Side-chain replacements in a minibinder for an Azospirillum phage tail assembly protein

The site on this phage tail assembly protein from Azospirillum posed a mixed chemical problem: a 76-residue minibinder had to cover a nonpolar patch of methionine, leucine and proline while accommodating the polar and acidic groups around it. All structures and binding changes described here came from computational prediction, and none was measured.

Target sequence: MSDNTVILKKPIQAHGDEVTTLTFREPNGDDVMTCGYPLQMHSDGSAVPIAGVVGKYISRLANIPASSVKTLSVTDFQNCMMVVLPFFTGAAESNPDPVNGD

Starting binder: SLPPAVLSKMKALLRAAGRRRARRVLREAKTEKEYKKALKRVAKTMDPVARYVFTLFINMADEEDLLEVLRGVASD

A model of the two together, with the target as the first chain:
Amino acid sequence: MSDNTVILKKPIQAHGDEVTTLTFREPNGDDVMTCGYPLQMHSDGSAVPIAGVVGKYISRLANIPASSVKTLSVTDFQNCMMVVLPFFTGAAESNPDPVNGD
Amino acid sequence: SLPPAVLSKMKALLRAAGRRRARRVLREAKTEKEYKKALKRVAKTMDPVARYVFTLFINMADEEDLLEVLRGVASD
């Protein structure tokens, strides 16, 4: 599926080649143990990304060196983050809505 | 408009929050601003990670994206 592909607005260099497209595999437990968790929970109930950790996932899941990830434009980094972060949500099969007394 | 991969993830997150909520948003909102406001309220029912991700996608979506997501979930 093409769901996990990002077309870069600004090409980068990786593995001695110009790269215009990144394809992300699904992370596994080894990736988590190596990179850490990519979001920080705050006491107000919010979560924010940890950019350094997200960058590690970009490197591993798209199979490019960390040095190449550091050269991504801000826009391209954000587009990659939009592919990486959903792997860490609890999205599941649809459940019935909770009963609401309204 | 948003990439298909992002729209697919938005649909997955909204399905987990419930098809009834998607139908309510479609019934009650009429403008892009109203869709975004209603969907951000739905995001508050999600765990913090899902809420962050869903809110990010809402902020980047246009009305056509939001309708595709809402209609896709509501019709399931």

At the start, the binder's fourth helix laid Pro48, Val49, Tyr52, Val53, Phe57 and Met60 across a target surface that included Leu39, Met41, Met82, Leu85, Pro86 and Thr89. Its first helix met target Asp3, Met82, Pro86, Thr89 and Ala91. Each candidate was made from the working design, the best binder up to that point, and compared with it.

The first candidate changed alanine 12 to arginine and threonine 31 to asparagine, leaving predicted affinity about the same. Binder Ala12 had grazed target Ala91, and arginine only grazed target Ala92, while loop position 31 made no lasting contact. New hydrogen bonds from binder Ser8 and Lys9 to target Asp3 and Asn4 brought no evident benefit, and neither replacement was kept.

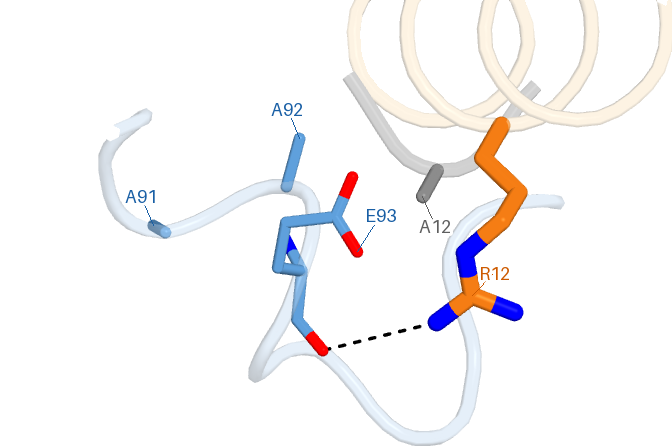
Alanine 12 to arginine is shown with the old side chain in gray, the new one in orange, and target Ala91, Ala92 and Glu93 in blue. These views use one predicted model apiece and draw its polar contacts as dashes; the text goes by what most predictions agree on, which may be fewer bonds.

The computed effect of serine 8 to isoleucine was flat for binding. Neither side chain at this first-helix position held a contact with the target, so the added nonpolar surface probably had nothing to cover. Serine stayed.

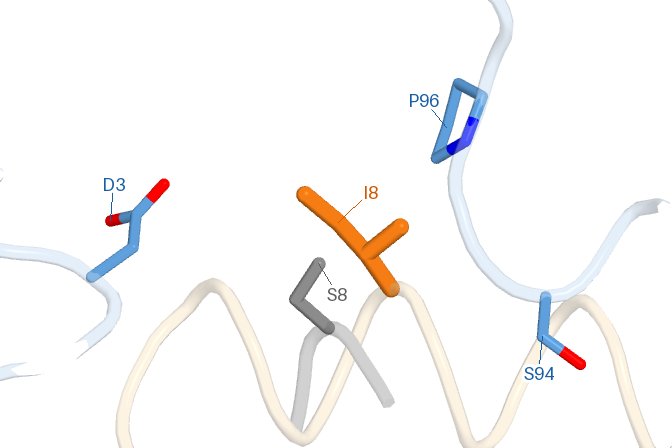
Serine 8 to isoleucine is shown with target Asp3, Ser94 and Pro96.

Carrying alanine 12 to isoleucine, the binder was predicted to bind like the working design. The larger side chain rested against target Ala91 and Glu93, but these lay outside the nonpolar patch, where extra packing may have been worth little. It was not adopted.

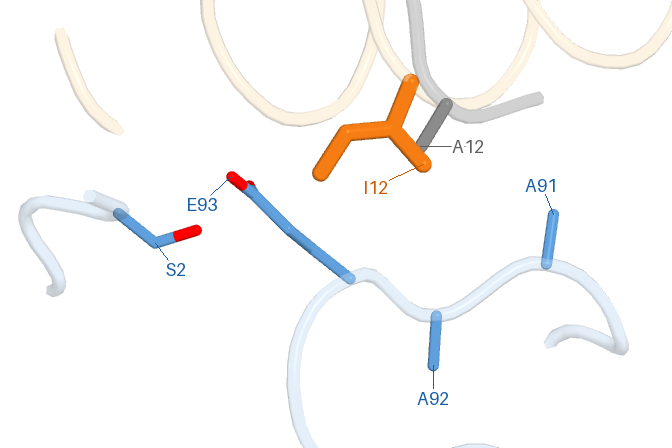
Alanine 12 to isoleucine is shown with target Ser2, Ala91, Ala92 and Glu93.

Within the fourth helix, changing leucine 56 to methionine increased predicted affinity. Leucine had only brushed target Gln78, Met81 and Met82, whereas methionine settled against Met82. Its flexible, unbranched chain plausibly fitted that surface more closely in this pose, and it entered the working design.

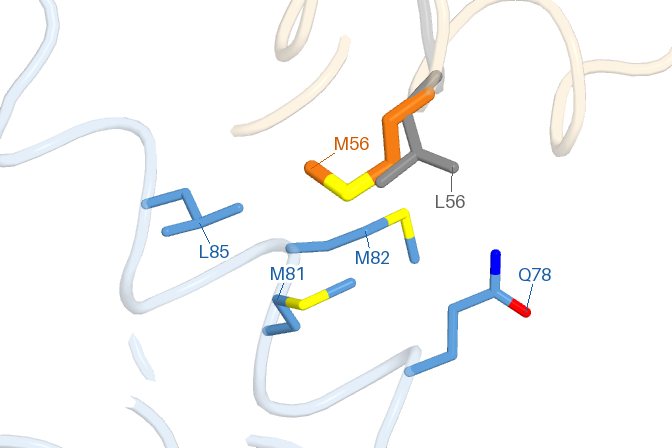
Leucine 56 to methionine is shown with target Gln78, Met81, Met82 and Leu85.

The computed outcome of valine 49 to arginine with alanine 50 to glutamate was negative for binding. Binder Val49 had nestled among target Leu39, Met41, Phe88 and Thr89, with its neighbor just reaching Thr89. The candidate could not be placed reliably and was dropped. Two charges probably suited this largely nonpolar area poorly, although their effects were not separated.

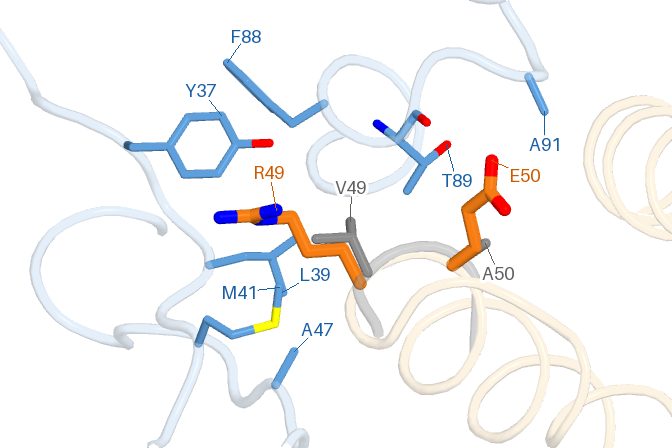
Valine 49 to arginine and alanine 50 to glutamate are shown with target Leu39, Met41, Phe88 and Thr89.

With leucine 2 to glutamate and lysine 11 to alanine, the binder was predicted to bind better. Position 2, in the opening loop, went from no lasting contact to light contact with target Asn79 and Met82, while position 11 stayed out of the interface. The binder shifted, bringing its Pro3 and Val6 against target Asn79 and its Ser8 into a hydrogen bond with target Asp3, at the cost of some fourth-helix packing. Both replacements were carried forward, though this comparison could not divide the credit.

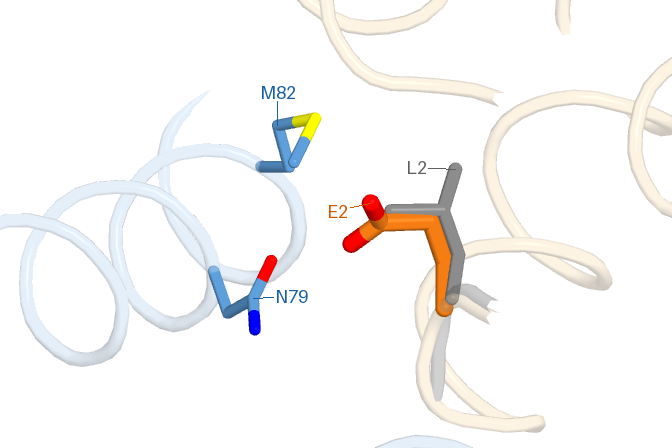
Leucine 2 to glutamate is shown with target Asn79 and Met82, the old binder overlaid on the new pose.

Changing alanine 5 to methionine, arginine 20 to lysine and valine 53 to tryptophan greatly decreased predicted affinity. Binder Ala5 had contacted target Asp3, binder Arg20 had hydrogen-bonded to the backbone of target Asp102, and binder Val53 had sat against target Met82 and Leu85. No dependable pose emerged. Tryptophan may have been too bulky for the center of the interface, but any of the three discarded replacements could have contributed.

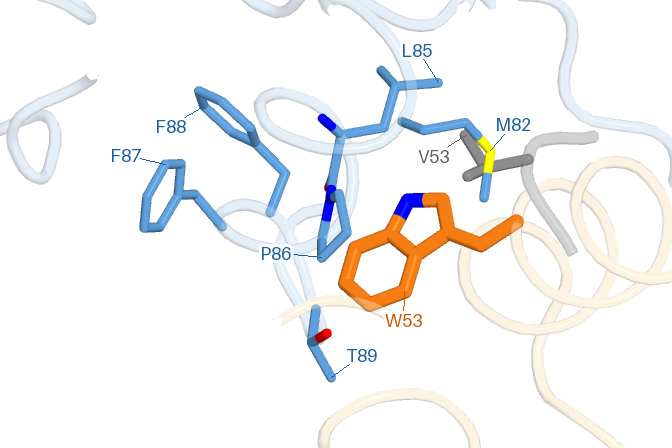
Valine 53 to tryptophan is shown with target Met82, Leu85, Pro86 and Thr89.

The computed result of serine 1 to glutamate, alanine 50 to asparagine and valine 53 to leucine was strongly negative for binding. Binder Ser1 and Ala50 had lightly touched target Lys9 and Thr89, respectively, and the new contacts could not be assigned with confidence. This second rejected candidate with a larger residue 53 suggested limited room beside target Leu85, without isolating that cause.

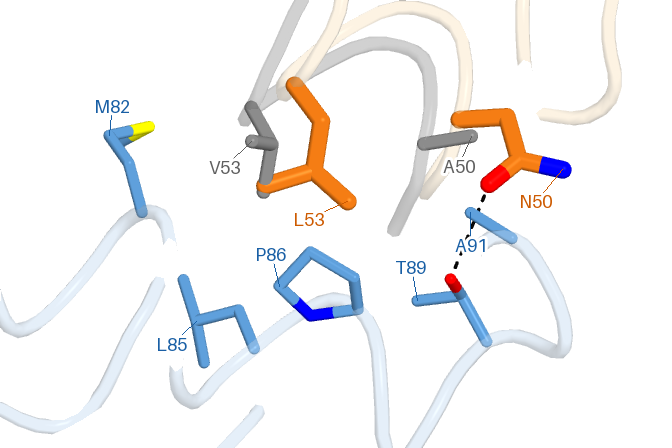
Valine 53 to leucine and alanine 50 to asparagine are shown with target Met82, Leu85, Pro86 and Thr89.

Carrying lysine 9 to valine, the binder was expected to bind worse than the working design. This first-helix lysine had hydrogen-bonded to target Asn4 and lain along target Val83 and Pro86. Valine, short and without a polar tip, kept only Pro86, and binder Ala5 and Ser8 lost their contacts with target Asp3. Lysine was retained.

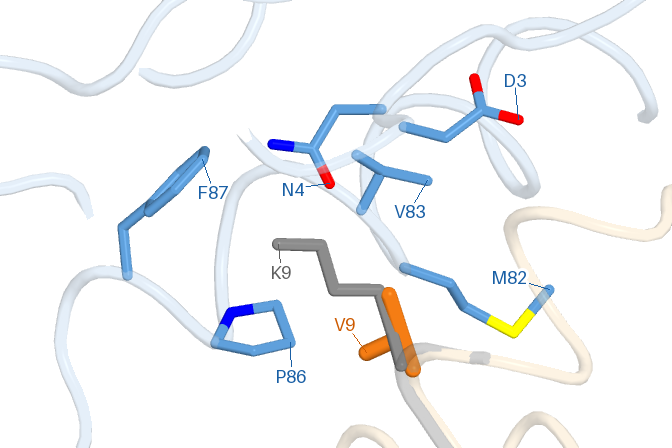
Lysine 9 to valine is shown with target Asp3, Asn4, Val83 and Pro86.

Reverting glutamate 2 to leucine decreased predicted affinity. Leucine only skimmed target Met82, and the pose shifted, restoring some fourth-helix packing but separating binder Pro3 and Val6 from target Asn79 and binder Ser8 from target Asp3. This isolated a benefit of glutamate, which was kept. Its own contacts were slight, so it probably acted through the seating of the first helix.

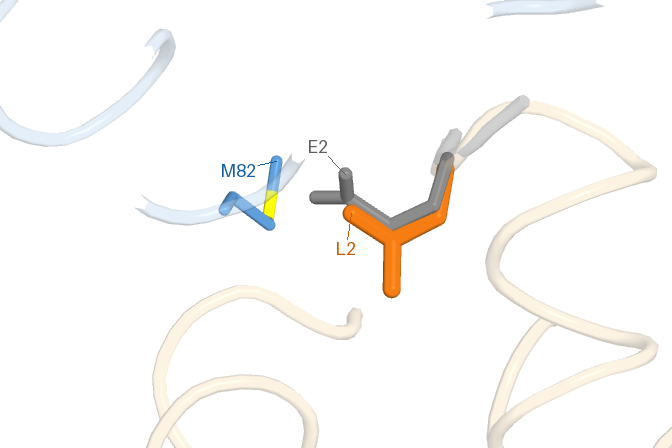
Glutamate 2 to leucine is shown with target Met82, the old binder overlaid on the new pose.

The computed effect of returning methionine 56 to leucine was about neutral for binding. Methionine had by now spanned target Gln78, Met81 and Met82, and leucine held only Met82. That was firmer contact than leucine had made originally, which may explain why methionine's earlier advantage did not recur. The working design kept methionine.

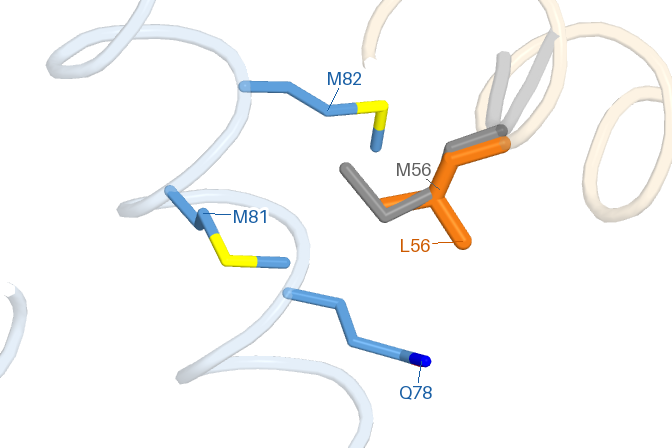
Methionine 56 to leucine is shown with target Gln78, Met81 and Met82.

With alanine 5 to leucine, lysine 9 to isoleucine and methionine 10 to isoleucine, the binder was predicted to bind far worse. Position 5 moved from target Asp3 to Val83, position 9 kept target Pro86 but lost Asn4 and Val83, and position 10 lost its faint contact with target Met82. Removing the lysine's hydrogen bond probably contributed again, though its share was uncertain. None was kept.

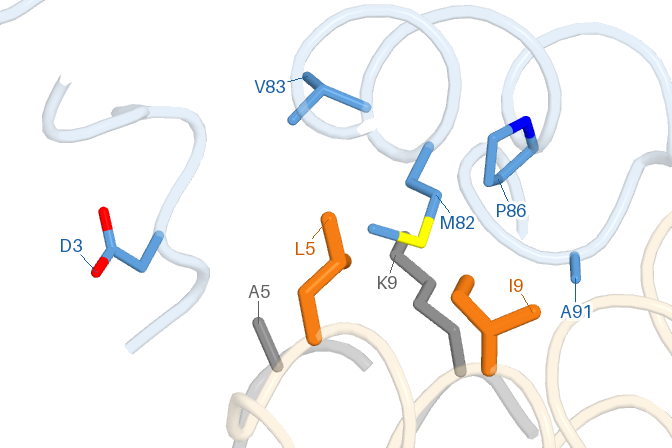
Lysine 9 to isoleucine and alanine 5 to leucine are shown with target Asp3, Val83 and Pro86, the old binder overlaid on the new pose.

Changing methionine 10 to glutamine, aspartate 47 to lysine and alanine 50 to threonine sharply lowered predicted affinity. Binder Asp47, in the loop before the fourth helix, had hydrogen-bonded to target Thr89, while the other two had made only glancing contacts. A lysine side chain cannot accept a hydrogen bond as aspartate does, but with no reliable pose this remained just one possible cause. The candidate was set aside.

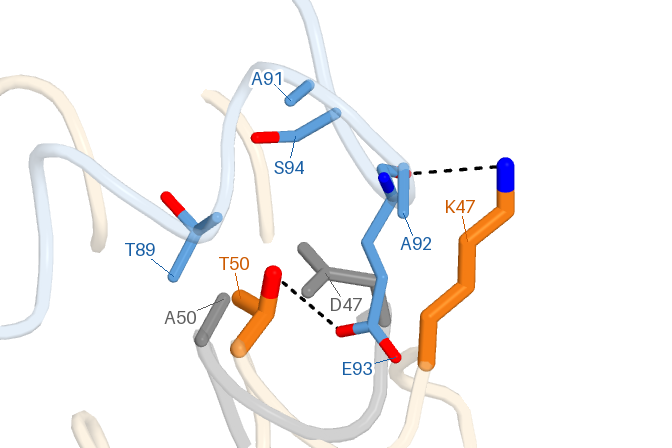
Aspartate 47 to lysine and alanine 50 to threonine are shown with target Thr89, Ala91, Ala92 and Glu93.

The computed outcome of glutamate 2 to leucine with alanine 12 to lysine was negative for binding. Leucine lay against target Met82, and lysine found no steady partner where alanine had grazed target Ala92. In the shifted pose, binder Val6 left target Asn79 and binder Asp47 lost its bond to target Thr89. The decline resembled that from the leucine alone, so lysine could not be blamed. Neither was adopted.

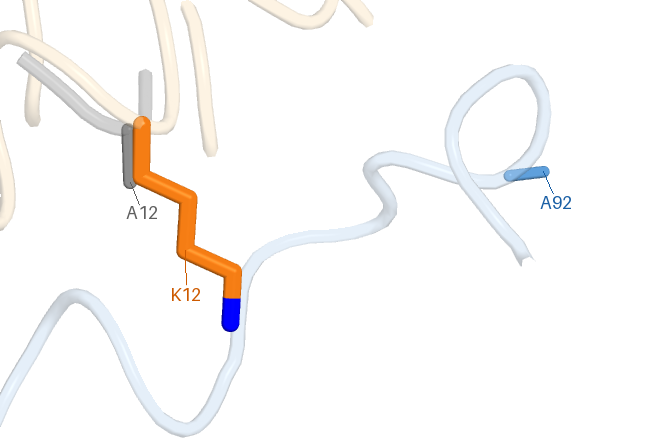
Alanine 12 to lysine is shown with target Ala92.

Carrying glutamate 2 to leucine, alanine 12 to glutamate and methionine 56 to leucine, the binder was modelled as binding far worse. Its new residues 2 and 12 held no contacts, while its Leu56 kept target Gln78 and Met82. The pose shifted, and binder Pro3, Ala5 and Val6 lost their hold on target Asn79 and Asp3. Repulsion between binder Glu12 and target Asp3 may have compounded the cost at position 2. All three were discarded.

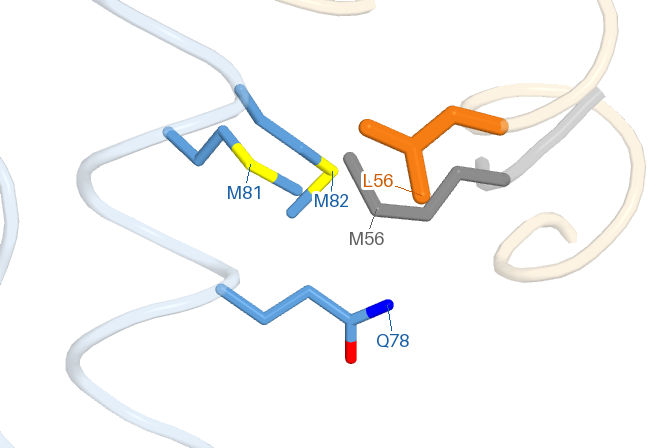
Methionine 56 to leucine is shown with target Gln78, Met81 and Met82.

Changing leucine 13 to phenylalanine, proline 48 to alanine and alanine 50 to serine greatly reduced predicted affinity. Phenylalanine made fuller contact than leucine had, against target Pro86, Thr89 and Ala91, and serine touched the target only lightly. However, position 48 lost target Met41, and binder Asp47 lost its bond to target Thr89. Disturbing the start of the fourth helix may have outweighed the aromatic packing, and the working design stood.

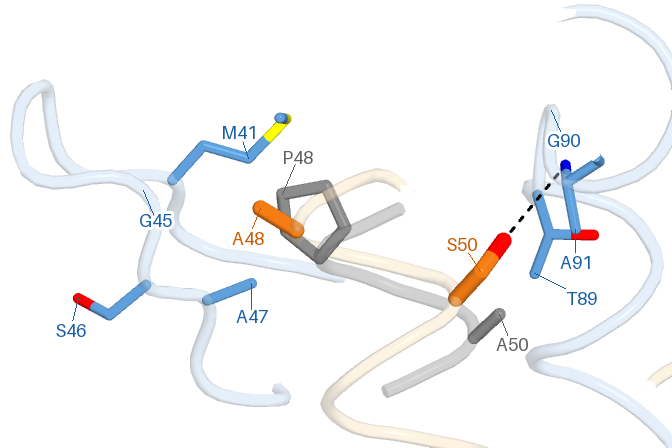
Proline 48 to alanine and alanine 50 to serine are shown with target Met41, Ser46, Thr89 and Ala91.

The computed outcome of alanine 11 to lysine, alanine 12 to lysine and phenylalanine 57 to isoleucine was strongly positive for binding. Binder Lys12 formed a salt bridge with target Asp3, and binder Ile57 pressed against target Met82, which phenylalanine had by then only brushed. Position 11 still had no partner. Binder Leu13, Ala50 and Tyr52 gained packing, while binder Val53 and Met56 lost some. Charge pairing and a closer nonpolar fit were both plausible causes, but neither was isolated. Lys12 had formed no bridge in the binder carrying Leu2, suggesting that it depended on the pose. All three replacements were carried forward.

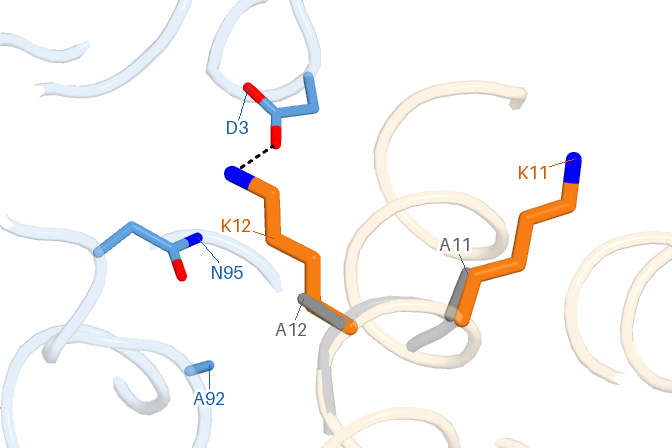
Alanine 12 to lysine and alanine 11 to lysine are shown with target Asp3, Ala92 and Asn95.

With alanine 5 to arginine and proline 48 to glutamate, the binder was predicted to bind far worse. Alanine had sat against target Asp3, and proline against target Met41 and Gly45. The candidate gave no trustworthy pose and was dropped. Arginine may have lacked room despite the nearby acid, or glutamate may have been a poor partner for the target's methionine.

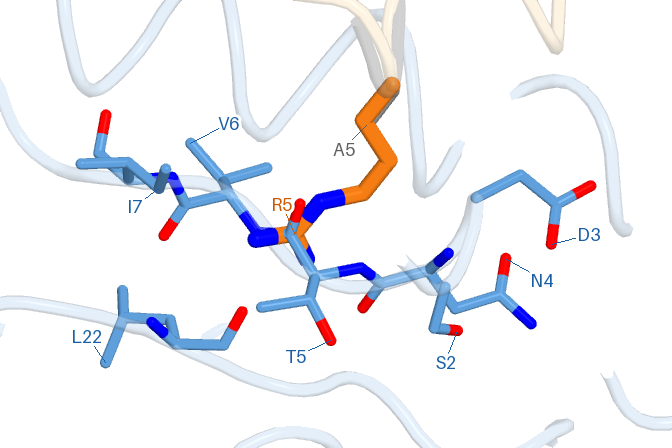
Alanine 5 to arginine is shown with target Ser2, Asp3, Asn4 and Thr5, the candidate overlaid on the earlier design's pose.

Changing lysine 9 to leucine greatly decreased predicted affinity. Leucine kept target Pro86 but lost the hydrogen bond to target Asn4 and the packing against Asp3 and Val83. Binder Pro3, Ala5 and Val6 also lost contacts, which extra packing by binder Met56 did not offset. As with valine, a nonpolar side chain seemed unable to anchor the first helix, and lysine stayed.

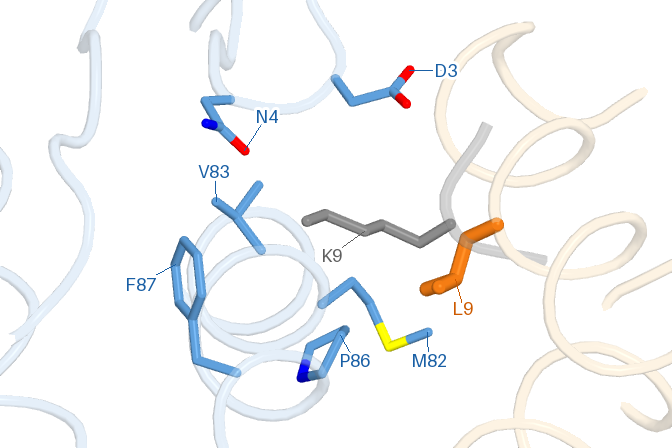
Lysine 9 to leucine is shown with target Asp3, Asn4, Val83 and Pro86.

The best design overall carried leucine 2 to glutamate, alanine 12 to lysine, leucine 56 to methionine and phenylalanine 57 to isoleucine, with position 11 back at its original lysine. It was predicted to bind far better than the starting binder, through a confidently modelled interface.

Final binder: SEPPAVLSKMKKLLRAAGRRRARRVLREAKTEKEYKKALKRVAKTMDPVARYVFTMIINMADEEDLLEVLRGVASD

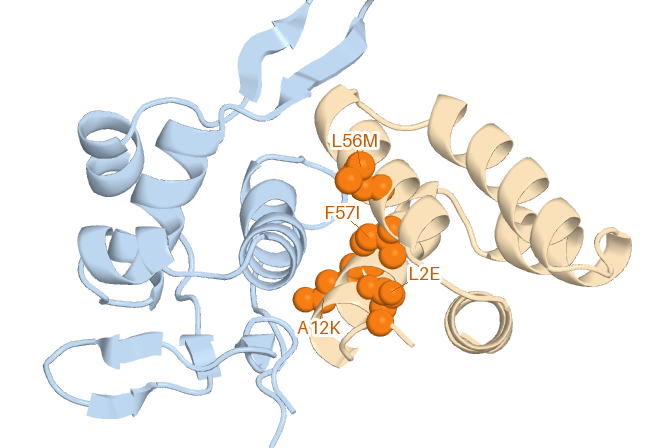
The final complex is shown with the target in pale blue, the binder in pale orange, and side chains that differ from the start as orange spheres.

The predictions favored a binder with a closely fitting, largely nonpolar fourth helix. Its Pro48 and Val49 covered target Met41 and Leu39, its Ala50 met target Thr89, its Tyr52 and Val53 covered target Leu85 and Pro86, and its Met56, Ile57 and Met60 gathered around target Met82. Leucine also served at position 56 in one later comparison. Around this core, the predictions favored polar groups: binder Lys9 bonded to target Asn4, binder Lys12 paired with target Asp3, binder Asp47 bonded to target Thr89, and binder Glu2 apparently helped seat the first helix against target Asn79. Single replacements supported Lys9 and Glu2 most directly.

The predictions disfavored nonpolar residues at binder position 9 and leucine at position 2, and gave no reward for isoleucine at 8 or 12. Less certainly, because these replacements came in combinations, they argued against enlarging binder Ala5, Ala50 or Val53, replacing its Asp47 or Pro48, or placing a charge at position 49.